Researcher: This site poses a problem of mixed chemistry: its helices display aromatic and aliphatic side chains among charged ones, so a binder must cover greasy surface without stranding charges. The target is a DUF4296 domain-containing protein from Fulvivirga, and the design is a 63-residue minibinder.

Target: MKIFKIFLLSWILVGCSKGNEVPEDIVAKDKLVPLMLDIYLAEVKLSNLKIVRDTAVSIFETYEGYLFEKHNIDREQYMKSMTYYYDHTEELELIYEALLDTLTVRETKLKAIEDAKMAKRDSLKKRK

Starting binder: EEEEEASFPFEKGLKYLAKKGDEDSKYLIALLLEIKDVVVEYVNNNDDDDDEYILFKVISKFL

Folding the sequences together gives this model.
């Protein structure tokens, strides 16, 4: 009887509330990846222009605002999500793999469009 | 120094992962550098799109 009560109380006290530290407003990977890709593209495009860093930062931050609206993602939610994923490397690995896959799909789609343009041009040429 | 806060995502990611310094972070640095190389190639091989037009409009306001 007494041992049962002690054992029951011991298990009830195990309830630590540490799990509630995970932000509920973290952007899902599949929504975040397209935004991250567009942001990375912008970074590279700006770096190619050799603009003074302070000006490039201002341009980038303004353009990021456009990208957040395009993807319907809040800037503060994005920043919290990136911090979360950097601290969870197994999840960040999945994001980086998805970025590579998305780039591969975009390149394949562009190649298919270019091949279609070439086939149309060759078809017109052969009508003679 | 203190103004060297990383404002660009490649810089932020590389800096953050380098600070962590564990084996998982080293692997992720390698992946992020590969992503950067692929993005550079993509930008160099592709024509303008609607997003790039908007980027140039923003640039013109600062220059």
């Amino acid at each position: 009887m007494k041992i049962f009560k002690i054992f029951l109380l011991s298990w009830i006290l195990v309830g630590c509330s540490k799990g509630n530290e995970v932000p509920e407003d973290i952007v899902a990977k599949d929504k975040l990846v397209p935004l991250m890709l567009d942001i990375y593209l912008a970074e590279v495009k700006l770096s190619n222009l050799k603009i003074v860093r302070d000006t490039a930062v201002s341009i980038f931050e303004t353009y990021e605002g456009y990208l957040f609206e395009k993807h319907n993602i809040d800037r503060e939610q994005y920043m919290k999500s990136m911090t979360y994923y950097y601290d969870h490397t197994e999840e960040l690995e999945l994001i980086y793999e998805a970025l590579l896959d998305t780039l591969t799909v975009r390149e394949t789609k562009l190649k298919a469009i270019e091949d279609a343009k070439m086939a149309k041009r060759d078809s017109l040429k052969k009508r003679k | 120094e203190e103004e060297e806060e990383a404002s660009f995502p490649f810089e932020k990611g590389l800096k953050y992962l380098a600070k962590k310094g564990d084996e998982d972070s080293k692997y992720l640095i390698a992946l992020l550098l590969e992503i950067k190389d692929v993005v550079v190639e993509y930008v160099n091989n592709n024509d303008d799109d609607d997003d790039e037009y908007i980027l140039f409009k923003v640039i013109s306001k600062f220059l």

Modeller: Every structure and binding effect here is computed, and none is measured. The binder meets the target with three helices and adjoining loops. Each round makes replacements in the template, the best binder so far.

Researcher: What happens with I35->W, Y42->D and N46->F?

Modeller: Predicted affinity holds about level. In binder helix 2, W35 reaches target L37, L41 and L103 but leaves Y96. D42 gives up the tyrosine's packing, while F46 settles against target L41 and L103. Gains and losses may cancel, and the template stays.

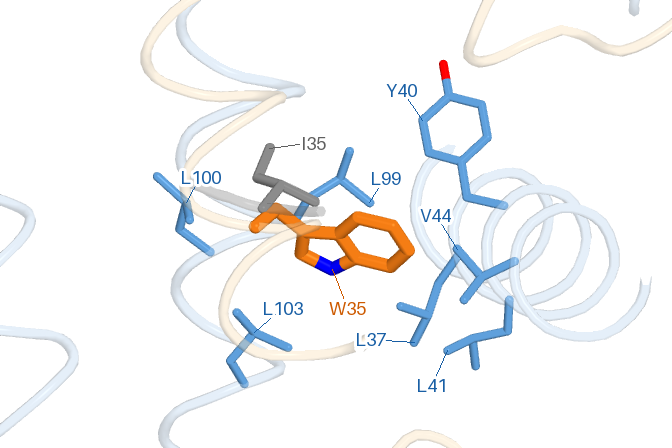
I35->W near target L37, Y40, L41 and L103, with the old binder overlaid on the new pose; close-ups show old side chains gray, new ones orange and target residues blue. The close-ups each come from a single predicted structure, whose polar contacts are dashed; the text follows the consensus of the predictions, so the two can differ.

Researcher: And E3->A, K12->L and L17->M?

Modeller: Predicted binding hardly moves. In helix 1, L12 and M17 turn glancing contacts into packing on target Y86 and Y96 respectively, with no evident benefit. Position 3 stays off the interface.

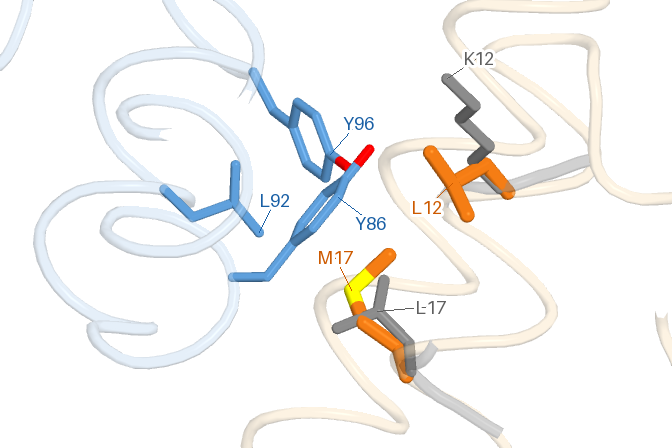
L17->M and K12->L beside target Y86, L92 and Y96.

Researcher: What about E5->K, F10->M and N44->D?

Modeller: This is a comparable predicted binder. M10 keeps the packing on target Y40 and the backbone hydrogen bond to E43, so the ring seems dispensable. K5 and D44 contribute little contact.

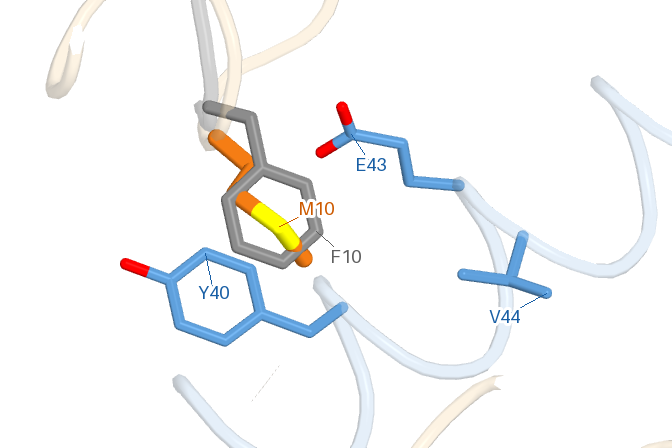
F10->M beside target Y40, E43 and V44.

Researcher: How do E1->N and F10->L fare?

Modeller: The pair is predicted to improve binding and becomes the template. L10 keeps the same hold on target Y40 and E43 as methionine, while N1 makes no steady contact. Binder E11 gains a backbone hydrogen bond to target E43, and binder L32 now meets Y40. Leucine may let its neighbours settle better, though neither replacement is tested alone.

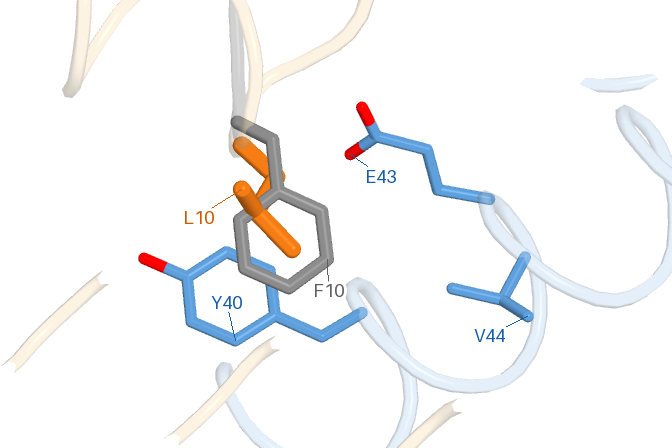
F10->L beside target Y40, E43 and V44.

Researcher: Next, S7->Y and V38->I?

Modeller: Predicted affinity is essentially unchanged. From the opening loop, Y7 packs on target V57 and F60 and hydrogen-bonds to E61; I38 still meets L103. Binder K20 loses its hydrogen bond to the backbone of target Y86, perhaps offsetting the gain.

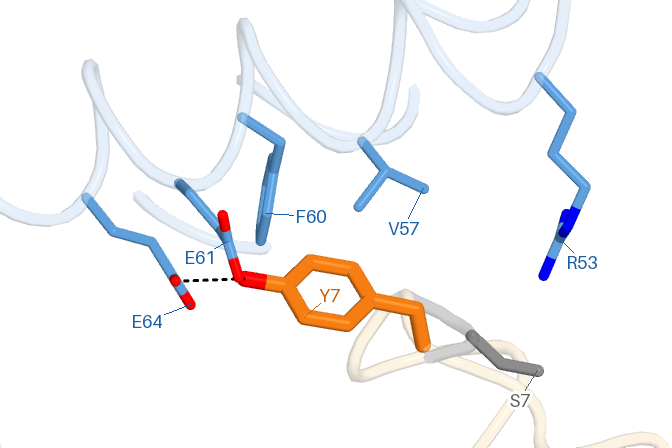
S7->Y near target V57, F60 and E61.

Researcher: What do L17->F, D51->V and F62->Y do?

Modeller: They are predicted to impair binding. In helix 3, D51 hydrogen-bonds to target Y63 and Y66 and forms a salt bridge with K70; valine abandons all that for packing on K45. Y62 also slips off target S58 and I59. These losses probably outweigh F17's added contact with target L92.

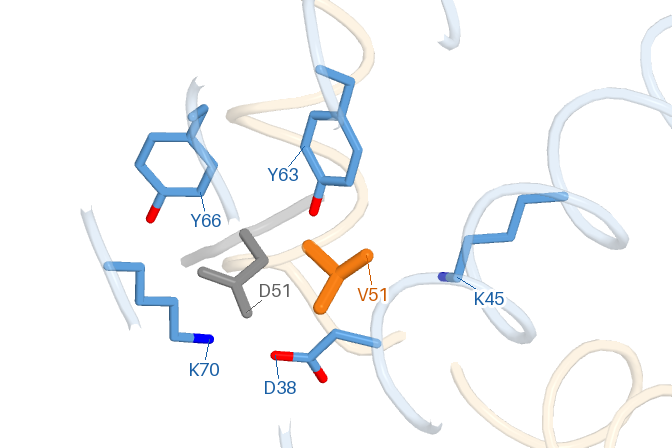
D51->V among target K45, Y63, Y66 and K70.

Researcher: And F8->M, E11->R and L31->K?

Modeller: Predicted affinity falls sharply. The F8 ring covers target E43, A56, V57 and F60, whereas methionine keeps only E43 and F60. Reversing the charge at 11 removes a salt bridge to target R53, and K31 leaves target Y96 for L100. Any of these could contribute.

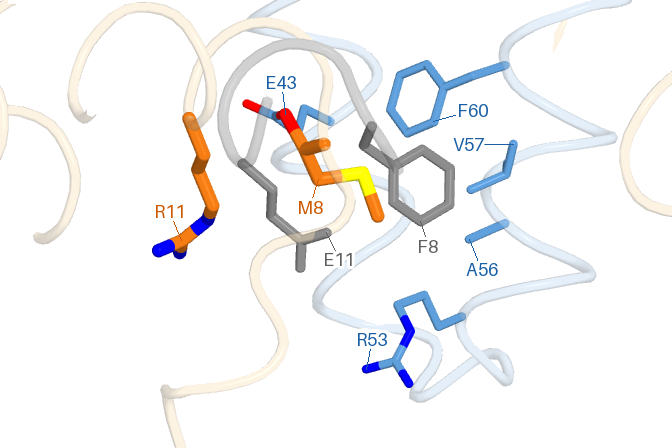
F8->M and E11->R near target E43, R53, V57 and F60.

Researcher: What comes of L28->N, I54->Y and F62->E?

Modeller: A much poorer predicted binder. L28 nestles among target T89, L92, E93 and Y96, but the polar asparagine meets only L100. E62 retains target I59 and loses S58, while Y54 keeps isoleucine's partners. Lost hydrophobic packing is a plausible cause.

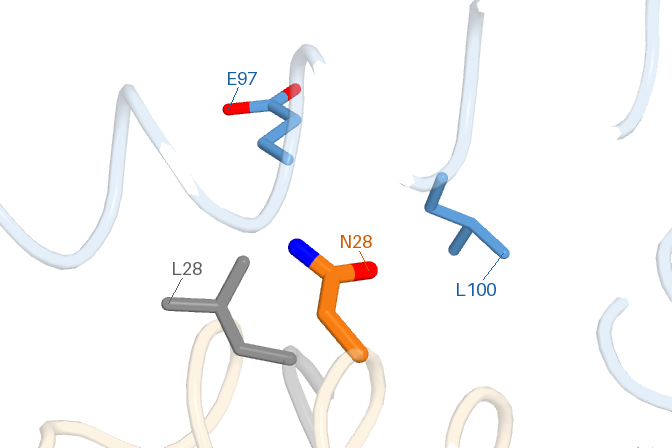
L28->N near target E97 and L100, with the old binder overlaid on the new pose.

Researcher: How about F8->S, L10->K and N46->V?

Modeller: The variant underperforms badly in silico. Serine is too small to cover the patch under F8 and merely grazes target E43. K10 gains a salt bridge to that glutamate, apparently without compensating, and V46 still touches target L110. Suspicion again falls on the missing ring.

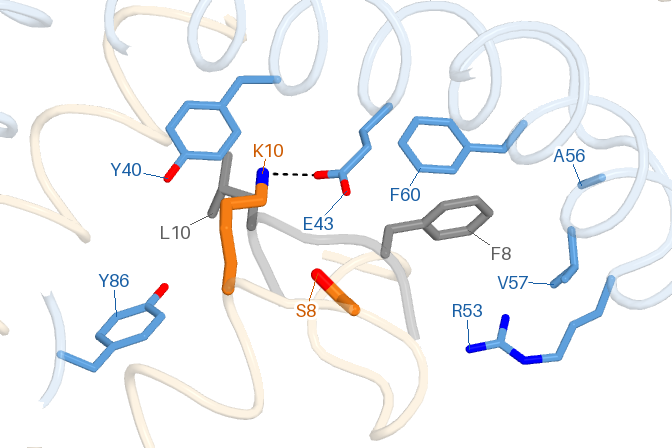
F8->S and L10->K near target Y40, E43, V57 and F60.

Researcher: And E34->T, D51->S and I59->E?

Modeller: This is expected to be a weaker binder. T34 still meets target L100, but S51 loses aspartate's polar network. Binder E59 loses isoleucine's packing on target L46 and I59, a greasy surface ill suited to a carboxylate. Helix 3 seems to need both kinds of contact.

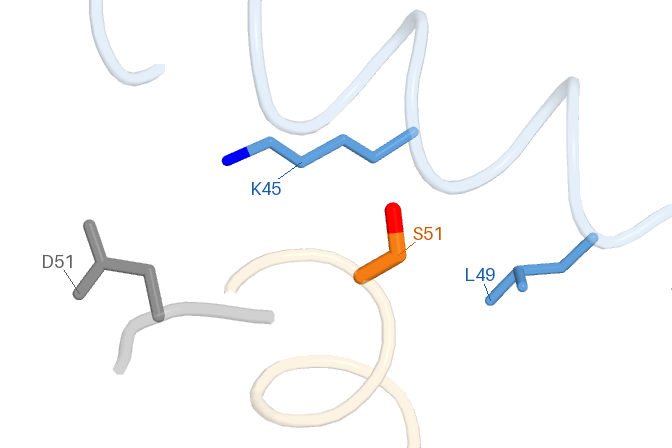
D51->S near target K45 and L49, with the old binder overlaid on the new pose.

Researcher: What about P9->M and E34->V?

Modeller: Predicted affinity drops steeply, and the variant cannot be placed reliably, so its contacts are unknown. In the template, P9 packs on target I39 and F60, and E34 on L100. Proline's rigid ring may shape the start of helix 1, but that is conjecture.

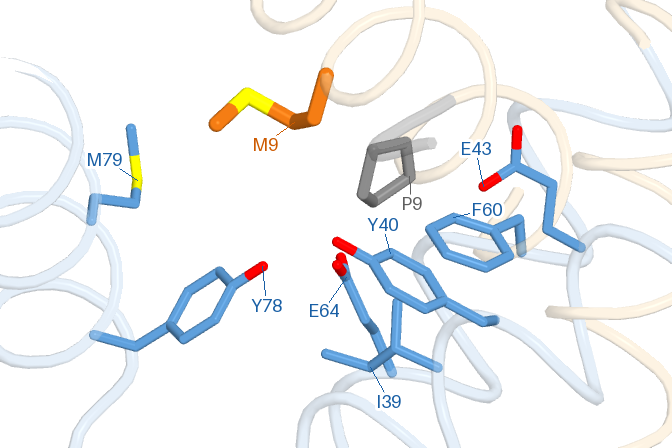
P9->M near target I39, Y40 and F60, with the variant overlaid on the earlier pose.

Researcher: Then L28->R and I59->Y?

Modeller: They are predicted to impair binding severely. R28 gains a salt bridge to target E93 and a hydrogen bond to the T89 backbone, but loses L92. Binder Y59 finds no steady partner, and binder D51 loses its bond to target Y66. The new polar contacts seem a poor trade for aliphatic fit.

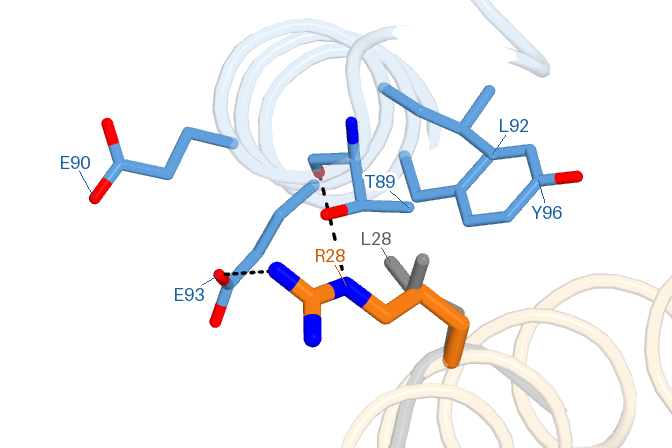
L28->R among target T89, L92, E93 and Y96.

Researcher: What follows from G13->D, L31->Q and Y42->F?

Modeller: A far weaker binder is expected. D13 hydrogen-bonds to target Y86, but binder Y16 loses its bond to neighbouring D87. Q31, like lysine earlier, leaves target Y96 for L100. F42 keeps target R106 and L110, trading L41 for E107. The contacts single out no culprit.

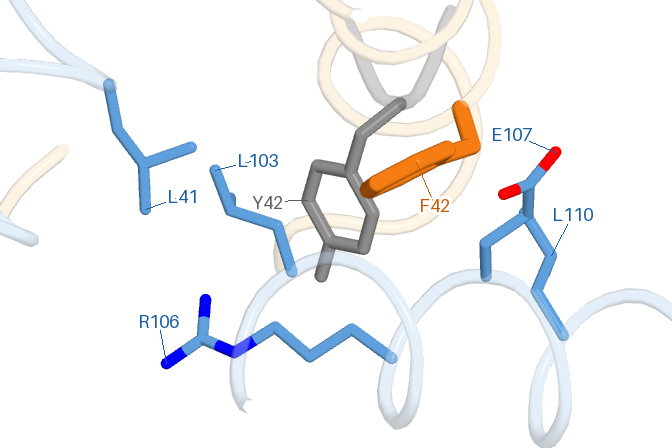
Y42->F near target L41, R106, E107 and L110.

Researcher: And E5->G, V39->A and D50->E?

Modeller: This set outperforms the template in silico and takes its place. A39 only brushes target L41, V44 and L103, where valine packs firmly, while binder Y42 gains L103 and E107, and P9 regains Y40. G5 grazes target R53, and E50 has no steady partner. A smaller residue at 39 may let helix 2 seat better, but the credit cannot be divided.

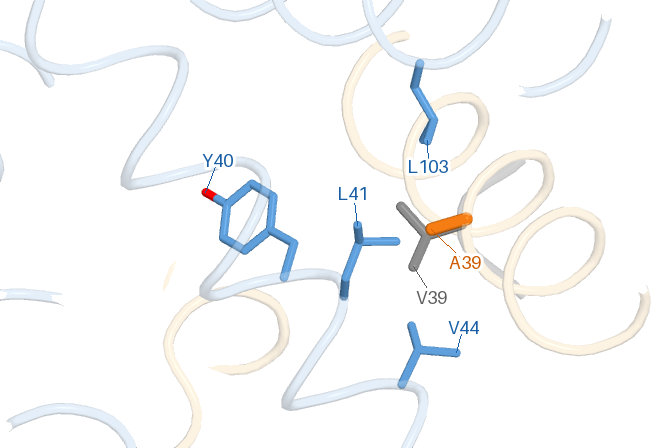
V39->A facing target Y40, L41, V44 and L103.

Researcher: What do A39->W, V43->E and D49->Q bring?

Modeller: Predicted affinity falls a long way. W39 packs on target L37, Y40, L41 and L103, but binder Y42 loses L103, suggesting crowding. Binder E43 trades packing on target V44 for a hydrogen bond to N48, and Q49 forfeits a salt bridge to target K45.

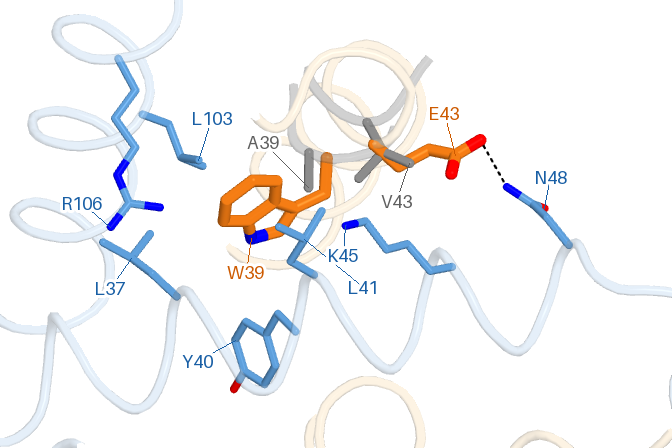
A39->W and V43->E near target Y40, L41, K45, N48 and L103.

Researcher: How do K20->Y and L31->F fare?

Modeller: They give a much poorer predicted binder, with no trustworthy placement. In the template, K20 bonds to the backbone of target Y86 and L31 rests on Y96. The rings may be too bulky, but no contacts can confirm it.

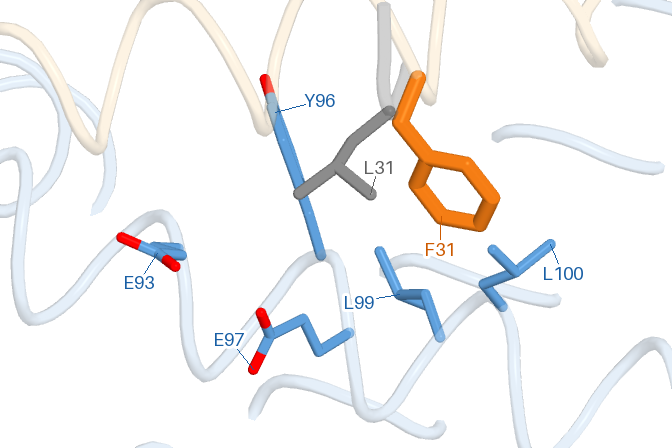
L31->F near target Y96 and L100, with the variant overlaid on the earlier pose.

Researcher: And P9->Q, E11->F and D49->N?

Modeller: This variant underperforms heavily in silico, again with an uncertain pose. It removes the proline packed on target I39, Y40 and F60, plus the charges paired with R53 and K45. How much each matters is unresolved.

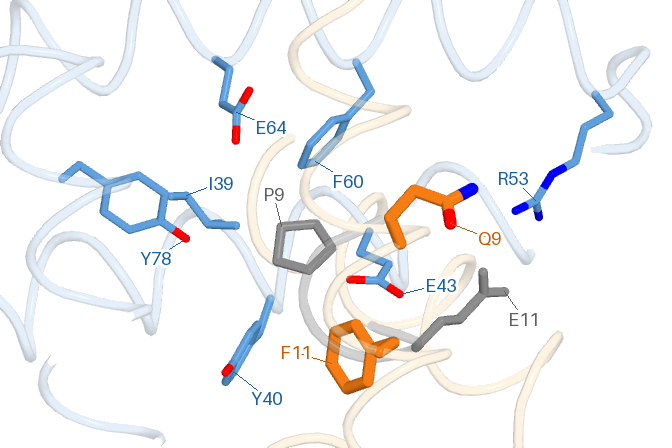
P9->Q and E11->F near target I39, R53 and F60, with the variant overlaid on the earlier pose.

Researcher: What about E41->N, V43->A and N44->Y?

Modeller: Predicted binding stays much the same. N41 removes a like charge near target E107, while A43 keeps K45 but loses V44, and Y44 drops a hydrogen bond to target N48. Less repulsion may balance the lost contacts.

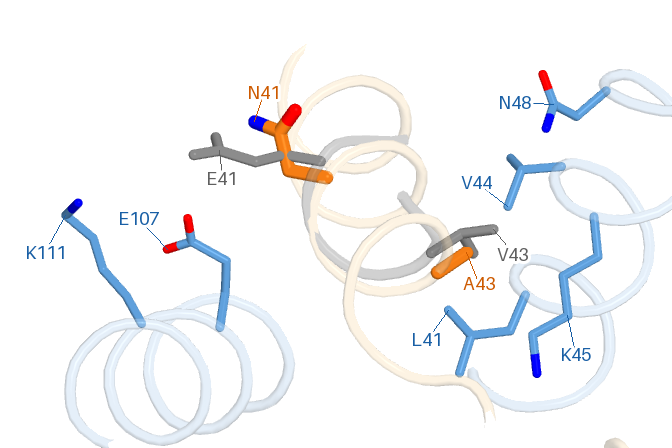
V43->A and E41->N near target V44, K45 and E107.

Researcher: And Y42->T with D47->R?

Modeller: The result is an equivalent predicted binder, so the template stays. T42 sheds much of tyrosine's packing but keeps target L41 and hydrogen-bonds to E107. R47 removes a like charge near target E114, possibly compensating.

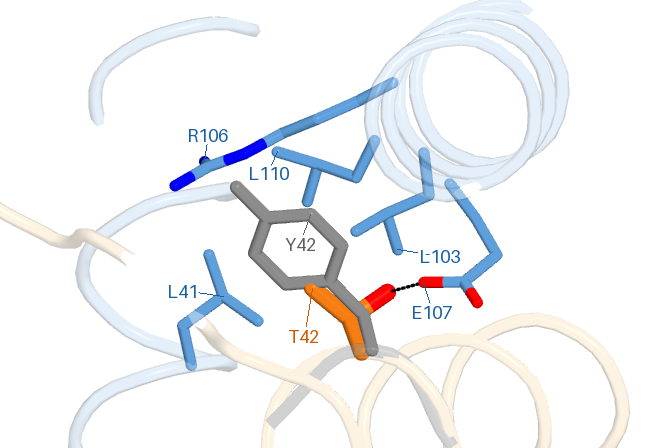
Y42->T near target L41, L103 and E107.

Researcher: Which design comes out best overall?

Modeller: The template carrying E1->N, F10->L, E5->G, V39->A and D50->E. It is a better predicted binder than the start, with a confidently modelled interface.

Final binder: NEEEGASFPLEKGLKYLAKKGDEDSKYLIALLLEIKDVAVEYVNNNDDDEDEYILFKVISKFL

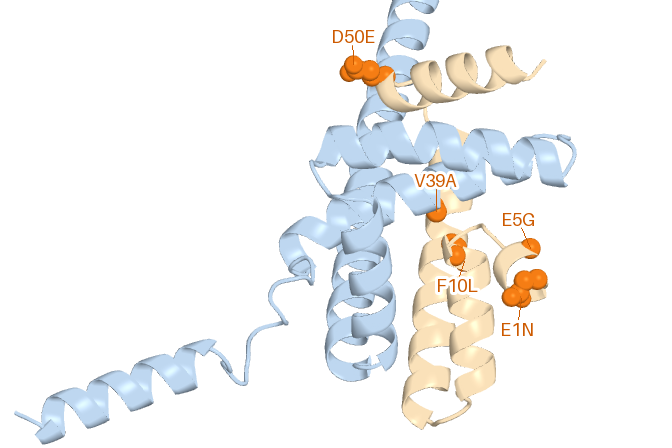
The final complex, with the target pale blue, the binder pale orange and side chains that differ from the start as orange spheres.

Researcher: What does this target want from a binder?

Modeller: The predictions favor an aromatic F8 and a rigid P9 against target F60, leucine at 10 on Y40, leucines at 28 and 31 on Y96, and binder I59 against target L46 and I59. Around this packing they favor acidic E11, D49 and D51, facing target R53, K45 and K70. A small side chain appears to suit binder position 39, while 42 tolerates some variety.

They disfavor polar residues at the hydrophobic anchors, even when a salt bridge results, and added bulk at 31, 39 or 59. Because replacements come in groups, each of these preferences remains an inference.